The target was an HTH cro/C1-type domain-containing protein.

Target sequence: MNHTELKALRRFFFLDIVDAANLIAGVSARTWQRYEKGTVTIHKDVVEKINKLKQERKEILKKLSAGEVVNINVTAERNEQELTKILISSVSAELIAKS

Starting nanobody, numbered sequentially: QVQLVESGGGLVQAGGSLRLSCAASGITFSDYTMAWYRQDPGKQRALVARIFTLGTLSYDDSVKGRFTISRDNAKNTVHLQMNSLKPEDTAVYYCNAESFYLEENYWGQGTQVTVSS

Predicted starting complex, target first:
């Protein structure tokens, strides 16, 4: 995964830089910006997390496309709730654009 | 050797509660979306509740507010808490494990839930 792909995927997931830095990597927004500029090598754990989010997004998209209704688990940890909310918003926008 | 083993079914009076449990083995549990389905005689299995790997939830409209799905990745278990049970909840309930990216889909043998008035 290169820096251009990282930026494209972050925007595709509807993540701003602060949220991506915090929720995906646990780094400063400055460090995340360096990943996207290509001046710092993207840590392998960040690449792994992005790939898991890609796959989860595809799964949610498939179920929503089939008419299933999904919700945020309000008893989950705060970071997981925030990621899920953002991911559902990204999927919903794709479904609206395709309609 | 993937196994999904359901437990917690049985006979209960209307208004009562049951807790279904499903123990999974032979998979990396945290990578699977877990679900409970029900089957009535002569019908296809229907979704009751689903919990995705990051905790996103889905419920059939008929069980919203009465049933709660949860998962414990440390114990490789998924649960269905069934409250305010009605006779129409009577069915065989199946545990399901699905991975979209592996194109894998596994089922338990089912557990009978019977709700009497």
């Amino acid at each position: 995964m290169n820096h251009t792909e990282l930026k494209a995927l972050r925007r595709f997931f509807f993540l701003d830089i602060v949220d991506a830095a915090n929720l995906i990597a646990g780094v400063s927004a400055r460090t995340w910006q360096r990943y996207e500029k290509g001046t710092v090598t993207i840590h392998k754990d960040v690449v792994e997390k992005i790939n898991k989010l890609k796959q989860e997004r595809k799964e949610i998209l498939k179920k929503l496309s089939a008419g299933e209704v999904v919700n945020i688990n309000v008893t989950a940890e705060r970071n997981e709730q925030e990621l899920t909310k953002i991911l559902i918003s990204s999927v919903s926008a794709e479904l609206i654009a395709k309609s | 050797q993937v196994q999904l083993v359901e437990s917690g079914g049985g006979l209960v009076q209307a208004g009562g509660s049951l807790r279904l449990s499903c123990a999974a083995s032979g998979i990396t549990f945290s990578d699977y979306t877990m679900a409970w389905y029900r089957q009535d005689p002569g019908k296809q299995r229907a979704l009751v509740a689903r919990i995705f790997t990051l905790g996103t939830l889905s419920y059939d409209d008929s069980v919203k507010g009465r049933f709660t799905i949860s998962r414990d990745n440390a114990k490789n278990t998924v649960h269905l808490q069934m409250n305010s049970l009605k006779p129409e909840d009577t069915a065989v309930y199946y545990c399901n494990a699905e991975s979209f990216y592996l194109e894998e889909n596994y089922w338990g043998q089912g557990t009978q839930v019977t709700v009497s008035s």

All structures and outcomes here were computed, and no binding was measured.

The predicted change in binding for the first mutant, T56S/E98T, was a large decrease. Nanobody T56, in CDR2, had rested against target V70 and T84, while E98, in CDR3, formed a salt bridge with target K63. Losing either the methyl group or the charge could have hurt, but no reliable pose emerged. The starting design remained the baseline.

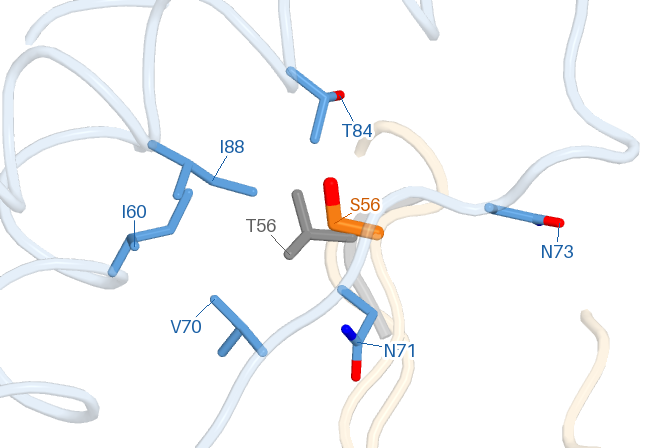
T56S laid onto the earlier pose near target V70 and T84, with the old side chain gray, the new one orange and target residues blue. Throughout, dashed lines are the polar contacts of just the one model drawn; only those that persist from model to model count as bonds in the text.

Owing to D31N/F100G, the modelled complex strengthened, and this mutant became the baseline. In CDR3, F100 had leaned on target K58, E59 and K62; glycine instead made a backbone hydrogen bond to E59. Nanobody E98 gained a salt bridge with K62, perhaps because removing the ring opened up room. In CDR1, position 31 went from no steady contact to grazing target K52. Neither substitution was tested alone.

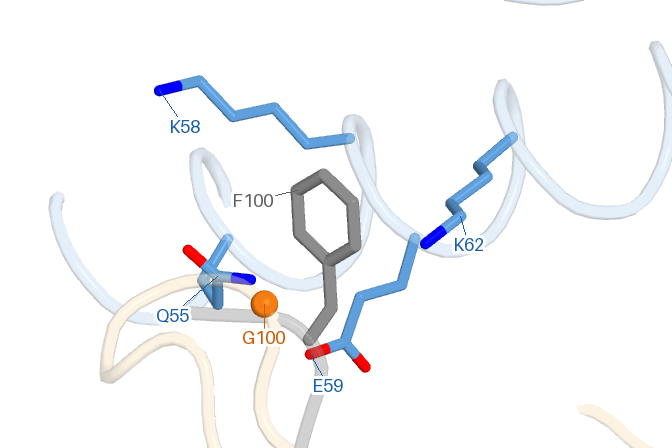
F100G beside target Q55, K58, E59 and K62.

With T53R/E98R, predicted binding fell sharply and no dependable pose remained, so the baseline stood. Nanobody T53, in CDR2, had hydrogen-bonded to target E56, and E98 had paired with target K62 and K63. Putting a positive charge beside two lysines was the obvious suspect, though R53 may have contributed.

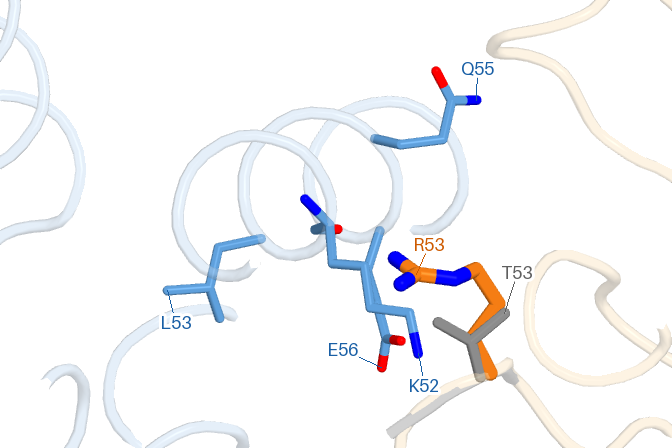
T53R laid onto the earlier pose near target K52, Q55 and E56.

So here's the deal with R50M/S99T: it was predicted to bind far worse, with no convincing pose, and was dropped. CDR2's R50 had sat near the like charge of target K63 but also formed a salt bridge with target E68, whereas CDR3's S99 only brushed target Q55 and E59. Losing the bridge plausibly outweighed any relief from repulsion.

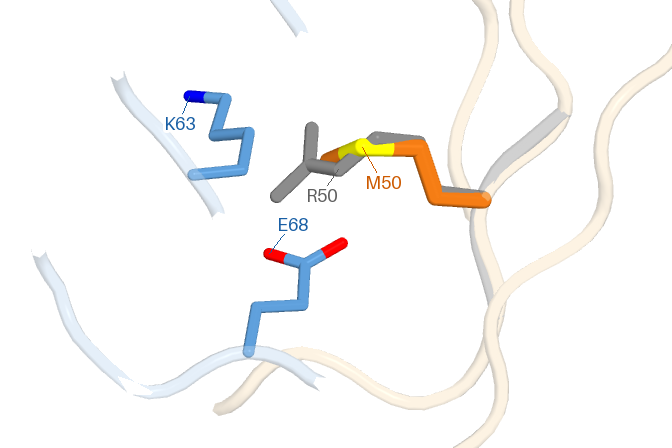
R50M laid onto the earlier pose near target K63 and E68.

For L54V/S58R, the prediction was a steep drop, leaving the baseline unchanged. In CDR2, L54 had packed against target L53 and E56, and S58 had hydrogen-bonded to target E68 and the V69 backbone. Valine has less reach, and arginine may not fit where a small hydroxyl did, but the pose was too uncertain to tell.

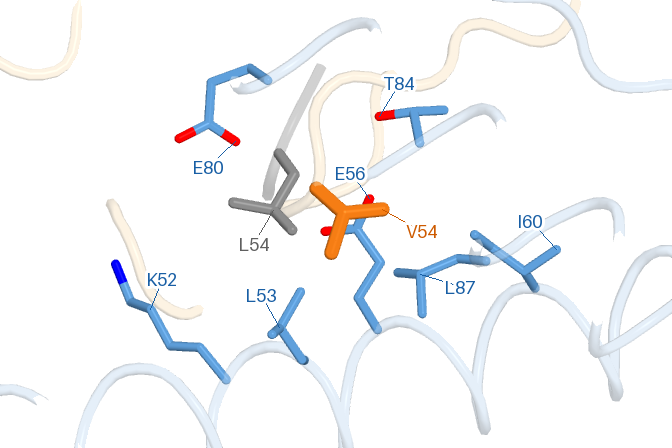
L54V laid onto the earlier pose near target K52, L53 and E56.

N31E/L57V greatly weakened the modelled complex and was also discarded, with no trustworthy pose. Nanobody N31 had hardly touched target K52, but CDR2's L57 had paired backbone to backbone with target N71 and packed against N73. A beta-branched valine might have disturbed that arrangement, although the glutamate could not be cleared of blame.

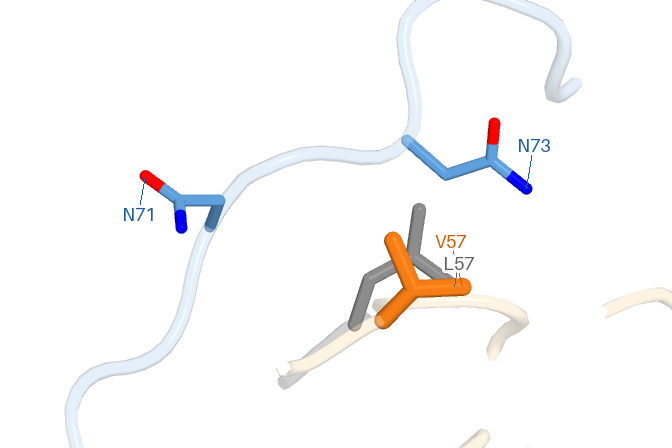
L57V laid onto the earlier pose near target N71 and N73.

With T53L, predicted binding went up, giving a new baseline. The nanobody lost a side-chain hydrogen bond to target E56, kept the backbone one, and gained packing against target Q55. This lone substitution suggested that covering the target helix was worth more here than the hydroxyl's bond.

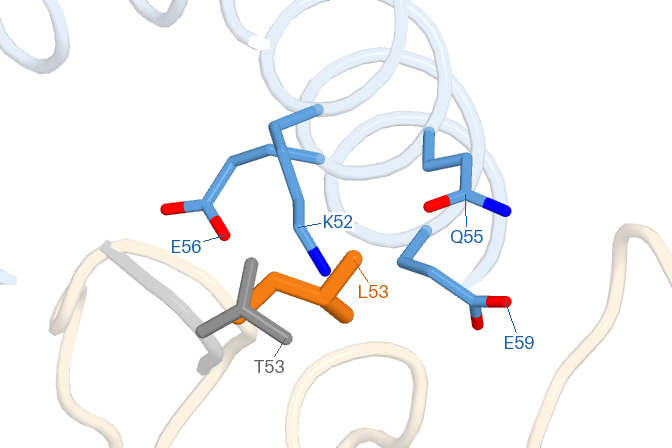
T53L beside target K52, Q55, E56 and E59.

The L57Y mutant was predicted to bind worse and was not kept. Tyrosine preserved the backbone pairing with target N71, extended its packing from N73 to N71 and I72, and hydrogen-bonded to the I72 backbone. However, framework L47 lost contact with target E68. The ring may have shifted the nanobody, so that local gains came at a cost elsewhere.

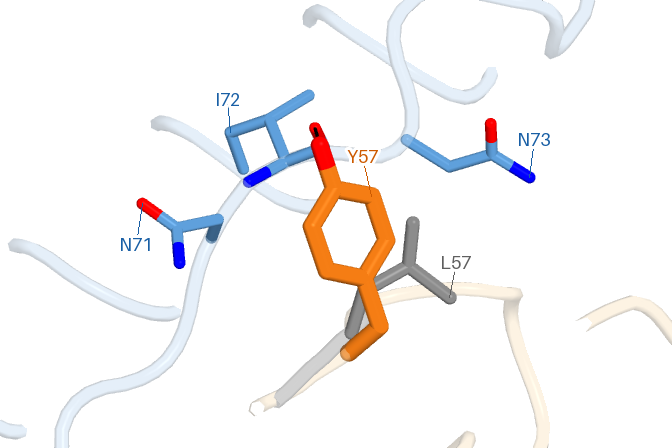
L57Y beside target N71, I72 and N73.

The computed effect of L54R/Y101F was a large loss of binding, so the baseline held. Nanobody L54 had nestled against target K52, L53 and E56, while CDR3's Y101 only skimmed target Q55, K58 and E59. A charge may have suited the leucine's partly hydrophobic niche poorly, but there was no reliable pose to check.

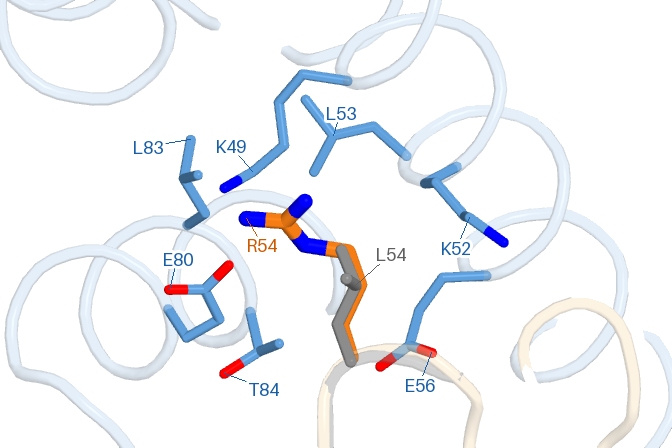
L54R laid onto the earlier pose near target K52, L53, E56 and E80.

Thanks to N31V/G55A, the predicted complex grew stronger, and this became the baseline. CDR2's G55 had only grazed target E56 and N73. Alanine packed against E80, Q81 and T84 and made backbone hydrogen bonds with N73 and T84. Nanobody L53 and L54 also gained packing, on target E56 and E80 respectively. V31 traded a hydrogen bond to target K52 for a faint touch on Q55. The contacts pointed to alanine filling a small gap, though it was never tested alone.

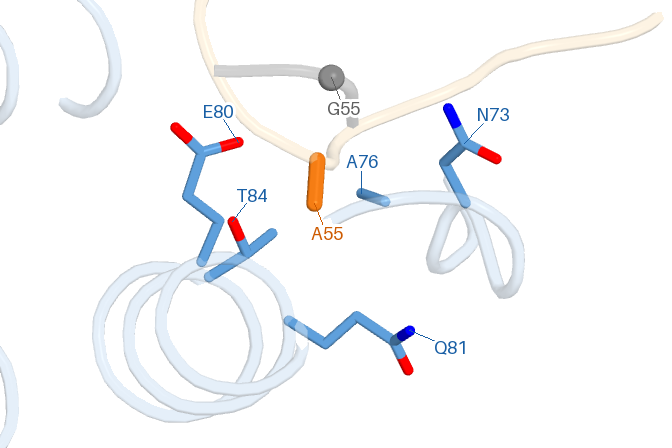
G55A beside target N73, A76, E80, Q81 and T84.

With A55T, predicted binding plunged, no credible pose survived, and alanine stayed. The space it occupied against target E80, Q81 and T84 apparently accepted a methyl group but not a larger, branched side chain, which could also have strained the backbone bond to N73.

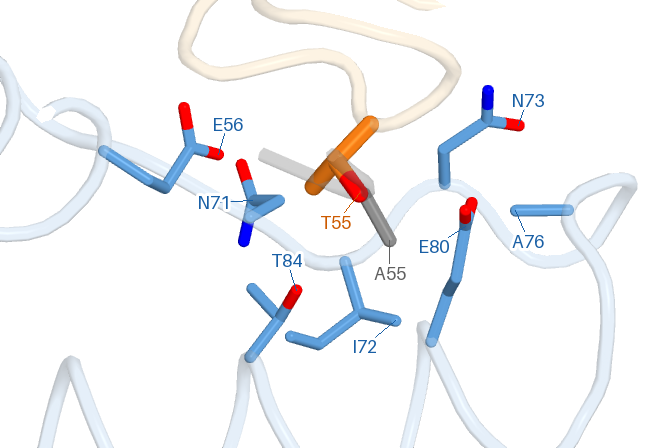
A55T laid onto the earlier pose near target N73, E80 and T84.

As for S58A/Y101H, it was expected to bind much worse and was set aside. The nanobody adopted a different pose. Position 58 lost its hydrogen bonds to target E68 and V69, merely brushing V69, and position 101 left target Q55 for glancing contacts with R78 and E82. The serine hydroxyl may have helped fix the original orientation.

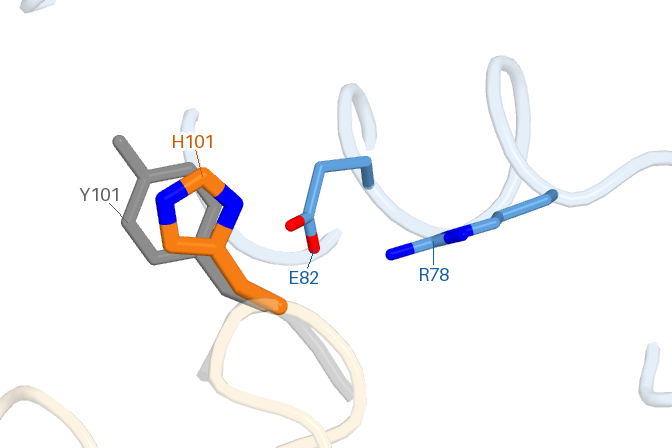
Y101H near target R78 and E82, with the old binder laid onto the new pose.

V31D/Y101D made essentially no difference to predicted binding, so the baseline stayed. Both nanobody positions had touched target Q55, V31 only lightly. D31 now formed a salt bridge with target K52 and a backbone hydrogen bond to Q55, and D101 paired with target K58. Such ion pairs, if exposed, may barely repay the cost of shedding water.

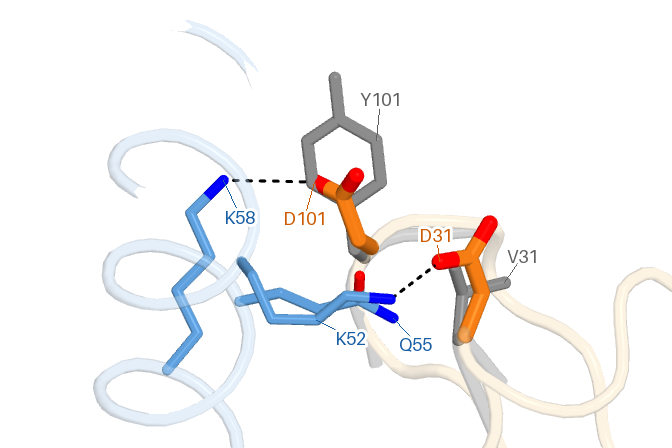
Y101D and V31D beside target K52, Q55 and K58.

After L54F/G100A, the modelled complex held about as well as before, and the baseline was retained. F54 kept the leucine's contacts and reached target L83, while A100 kept the backbone bond to target E59 and added packing on K62. Nanobody A55 gained a backbone bond to target E56 but lost its Q81 packing and T84 bond, so gains and losses may have cancelled.

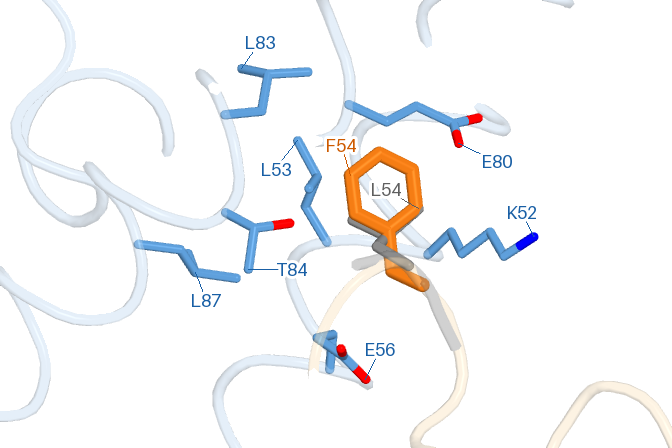
L54F beside target K52, L53, E56, E80 and L83.

With F52L/L57D, predicted binding went down, and neither substitution was kept. CDR2's F52 had spanned target E56, E59, I60, K63 and V70; leucine no longer reached the last two. D57 kept the N71 pairing and added a hydrogen bond to target N73, which nanobody I51 and I69 now contacted too. Nanobody A55 gained a bond to target E56, but L47 and R50 lost packing on target E68, as did nanobody L53 on E56. The smaller side chain at 52 probably contributed to the decline.

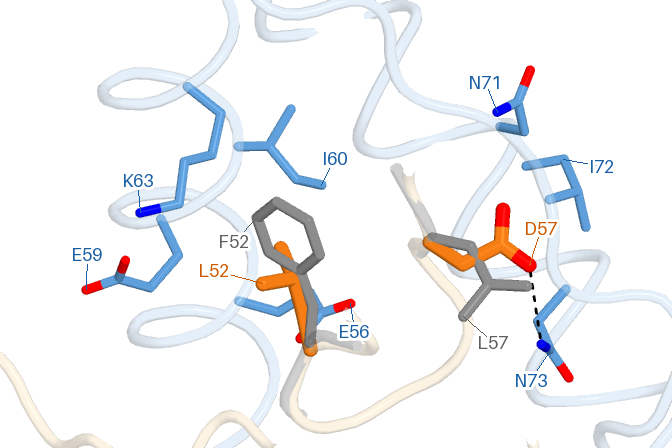
F52L and L57D beside target E56, E59, I60, K63, N71 and N73.

The L57H mutant was predicted to bind far worse, without a settled pose, so leucine stayed against target N71 and N73. The contacts did not explain why histidine fared worse than the larger tyrosine.

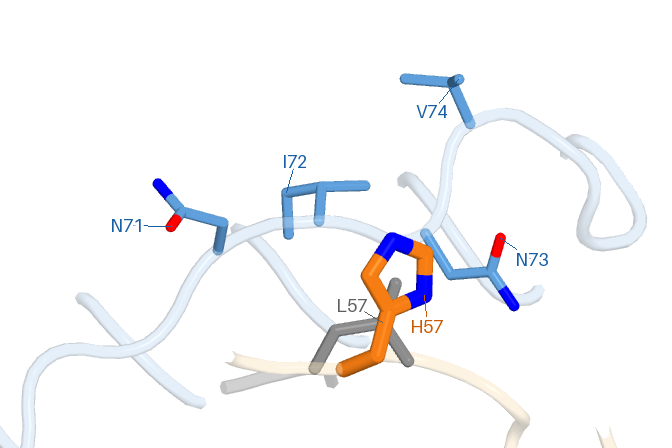
L57H laid onto the earlier pose near target N71, I72 and N73.

For G100R, the computed change was a severe decrease, again with no reliable pose, and glycine was retained. Its backbone had bonded to target E59, close to K58 and K62. Since phenylalanine and alanine had both allowed a pose, repulsion from those lysines seemed a likelier cause than bulk alone.

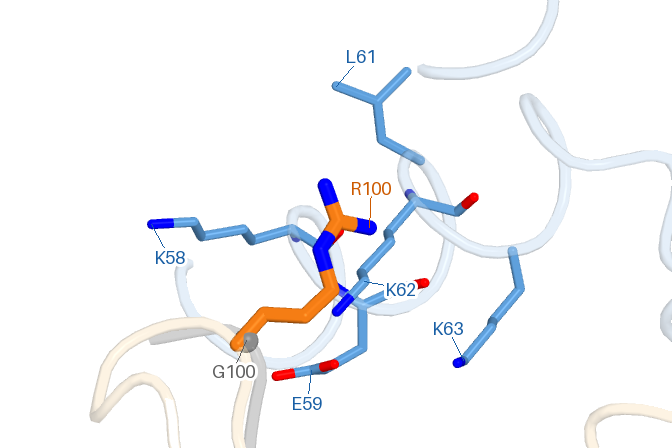
G100R laid onto the earlier pose near target K58, E59, K62 and K63.

The best design overall came from the N31V/G55A mutant and carried D31V/T53L/G55A/F100G relative to the start. It was predicted to bind far better than the starting nanobody, with a confidently modelled interface.

Final sequence: QVQLVESGGGLVQAGGSLRLSCAASGITFSVYTMAWYRQDPGKQRALVARIFLLATLSYDDSVKGRFTISRDNAKNTVHLQMNSLKPEDTAVYYCNAESGYLEENYWGQGTQVTVSS

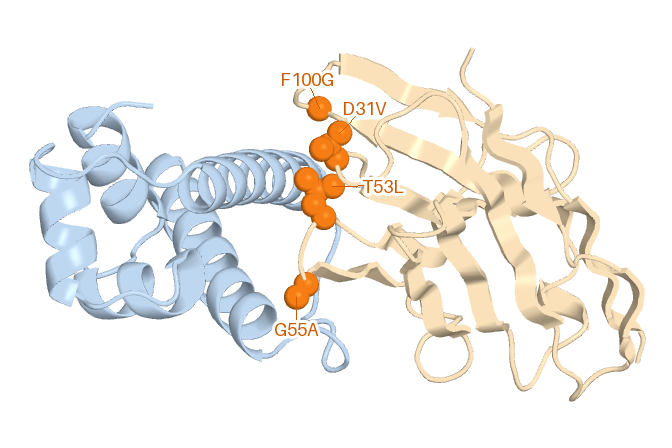
The final complex, with the target pale blue, the binder pale orange and side chains that differ from the start as orange spheres.

The predictions favored an interface carried mainly by CDR2. That meant an aromatic F52 across target E59, I60, K63 and V70, leucine at 53 against Q55 and E56, and leucine or phenylalanine at 54. Alanine suited the tight spot at 55, and leucine did best at 57, where the backbone paired with target N71. Nanobody R50 and S58 held target E68, E98 met target K62 and K63, and a small residue at 100 bonded to target E59, although support for these and for F52 came from paired substitutions.

The models disfavored threonine at 55, tyrosine or histidine at 57, and added positive charge in CDR3 near the target's lysines. Extra salt bridges from positions 31 and 101 brought no predicted benefit.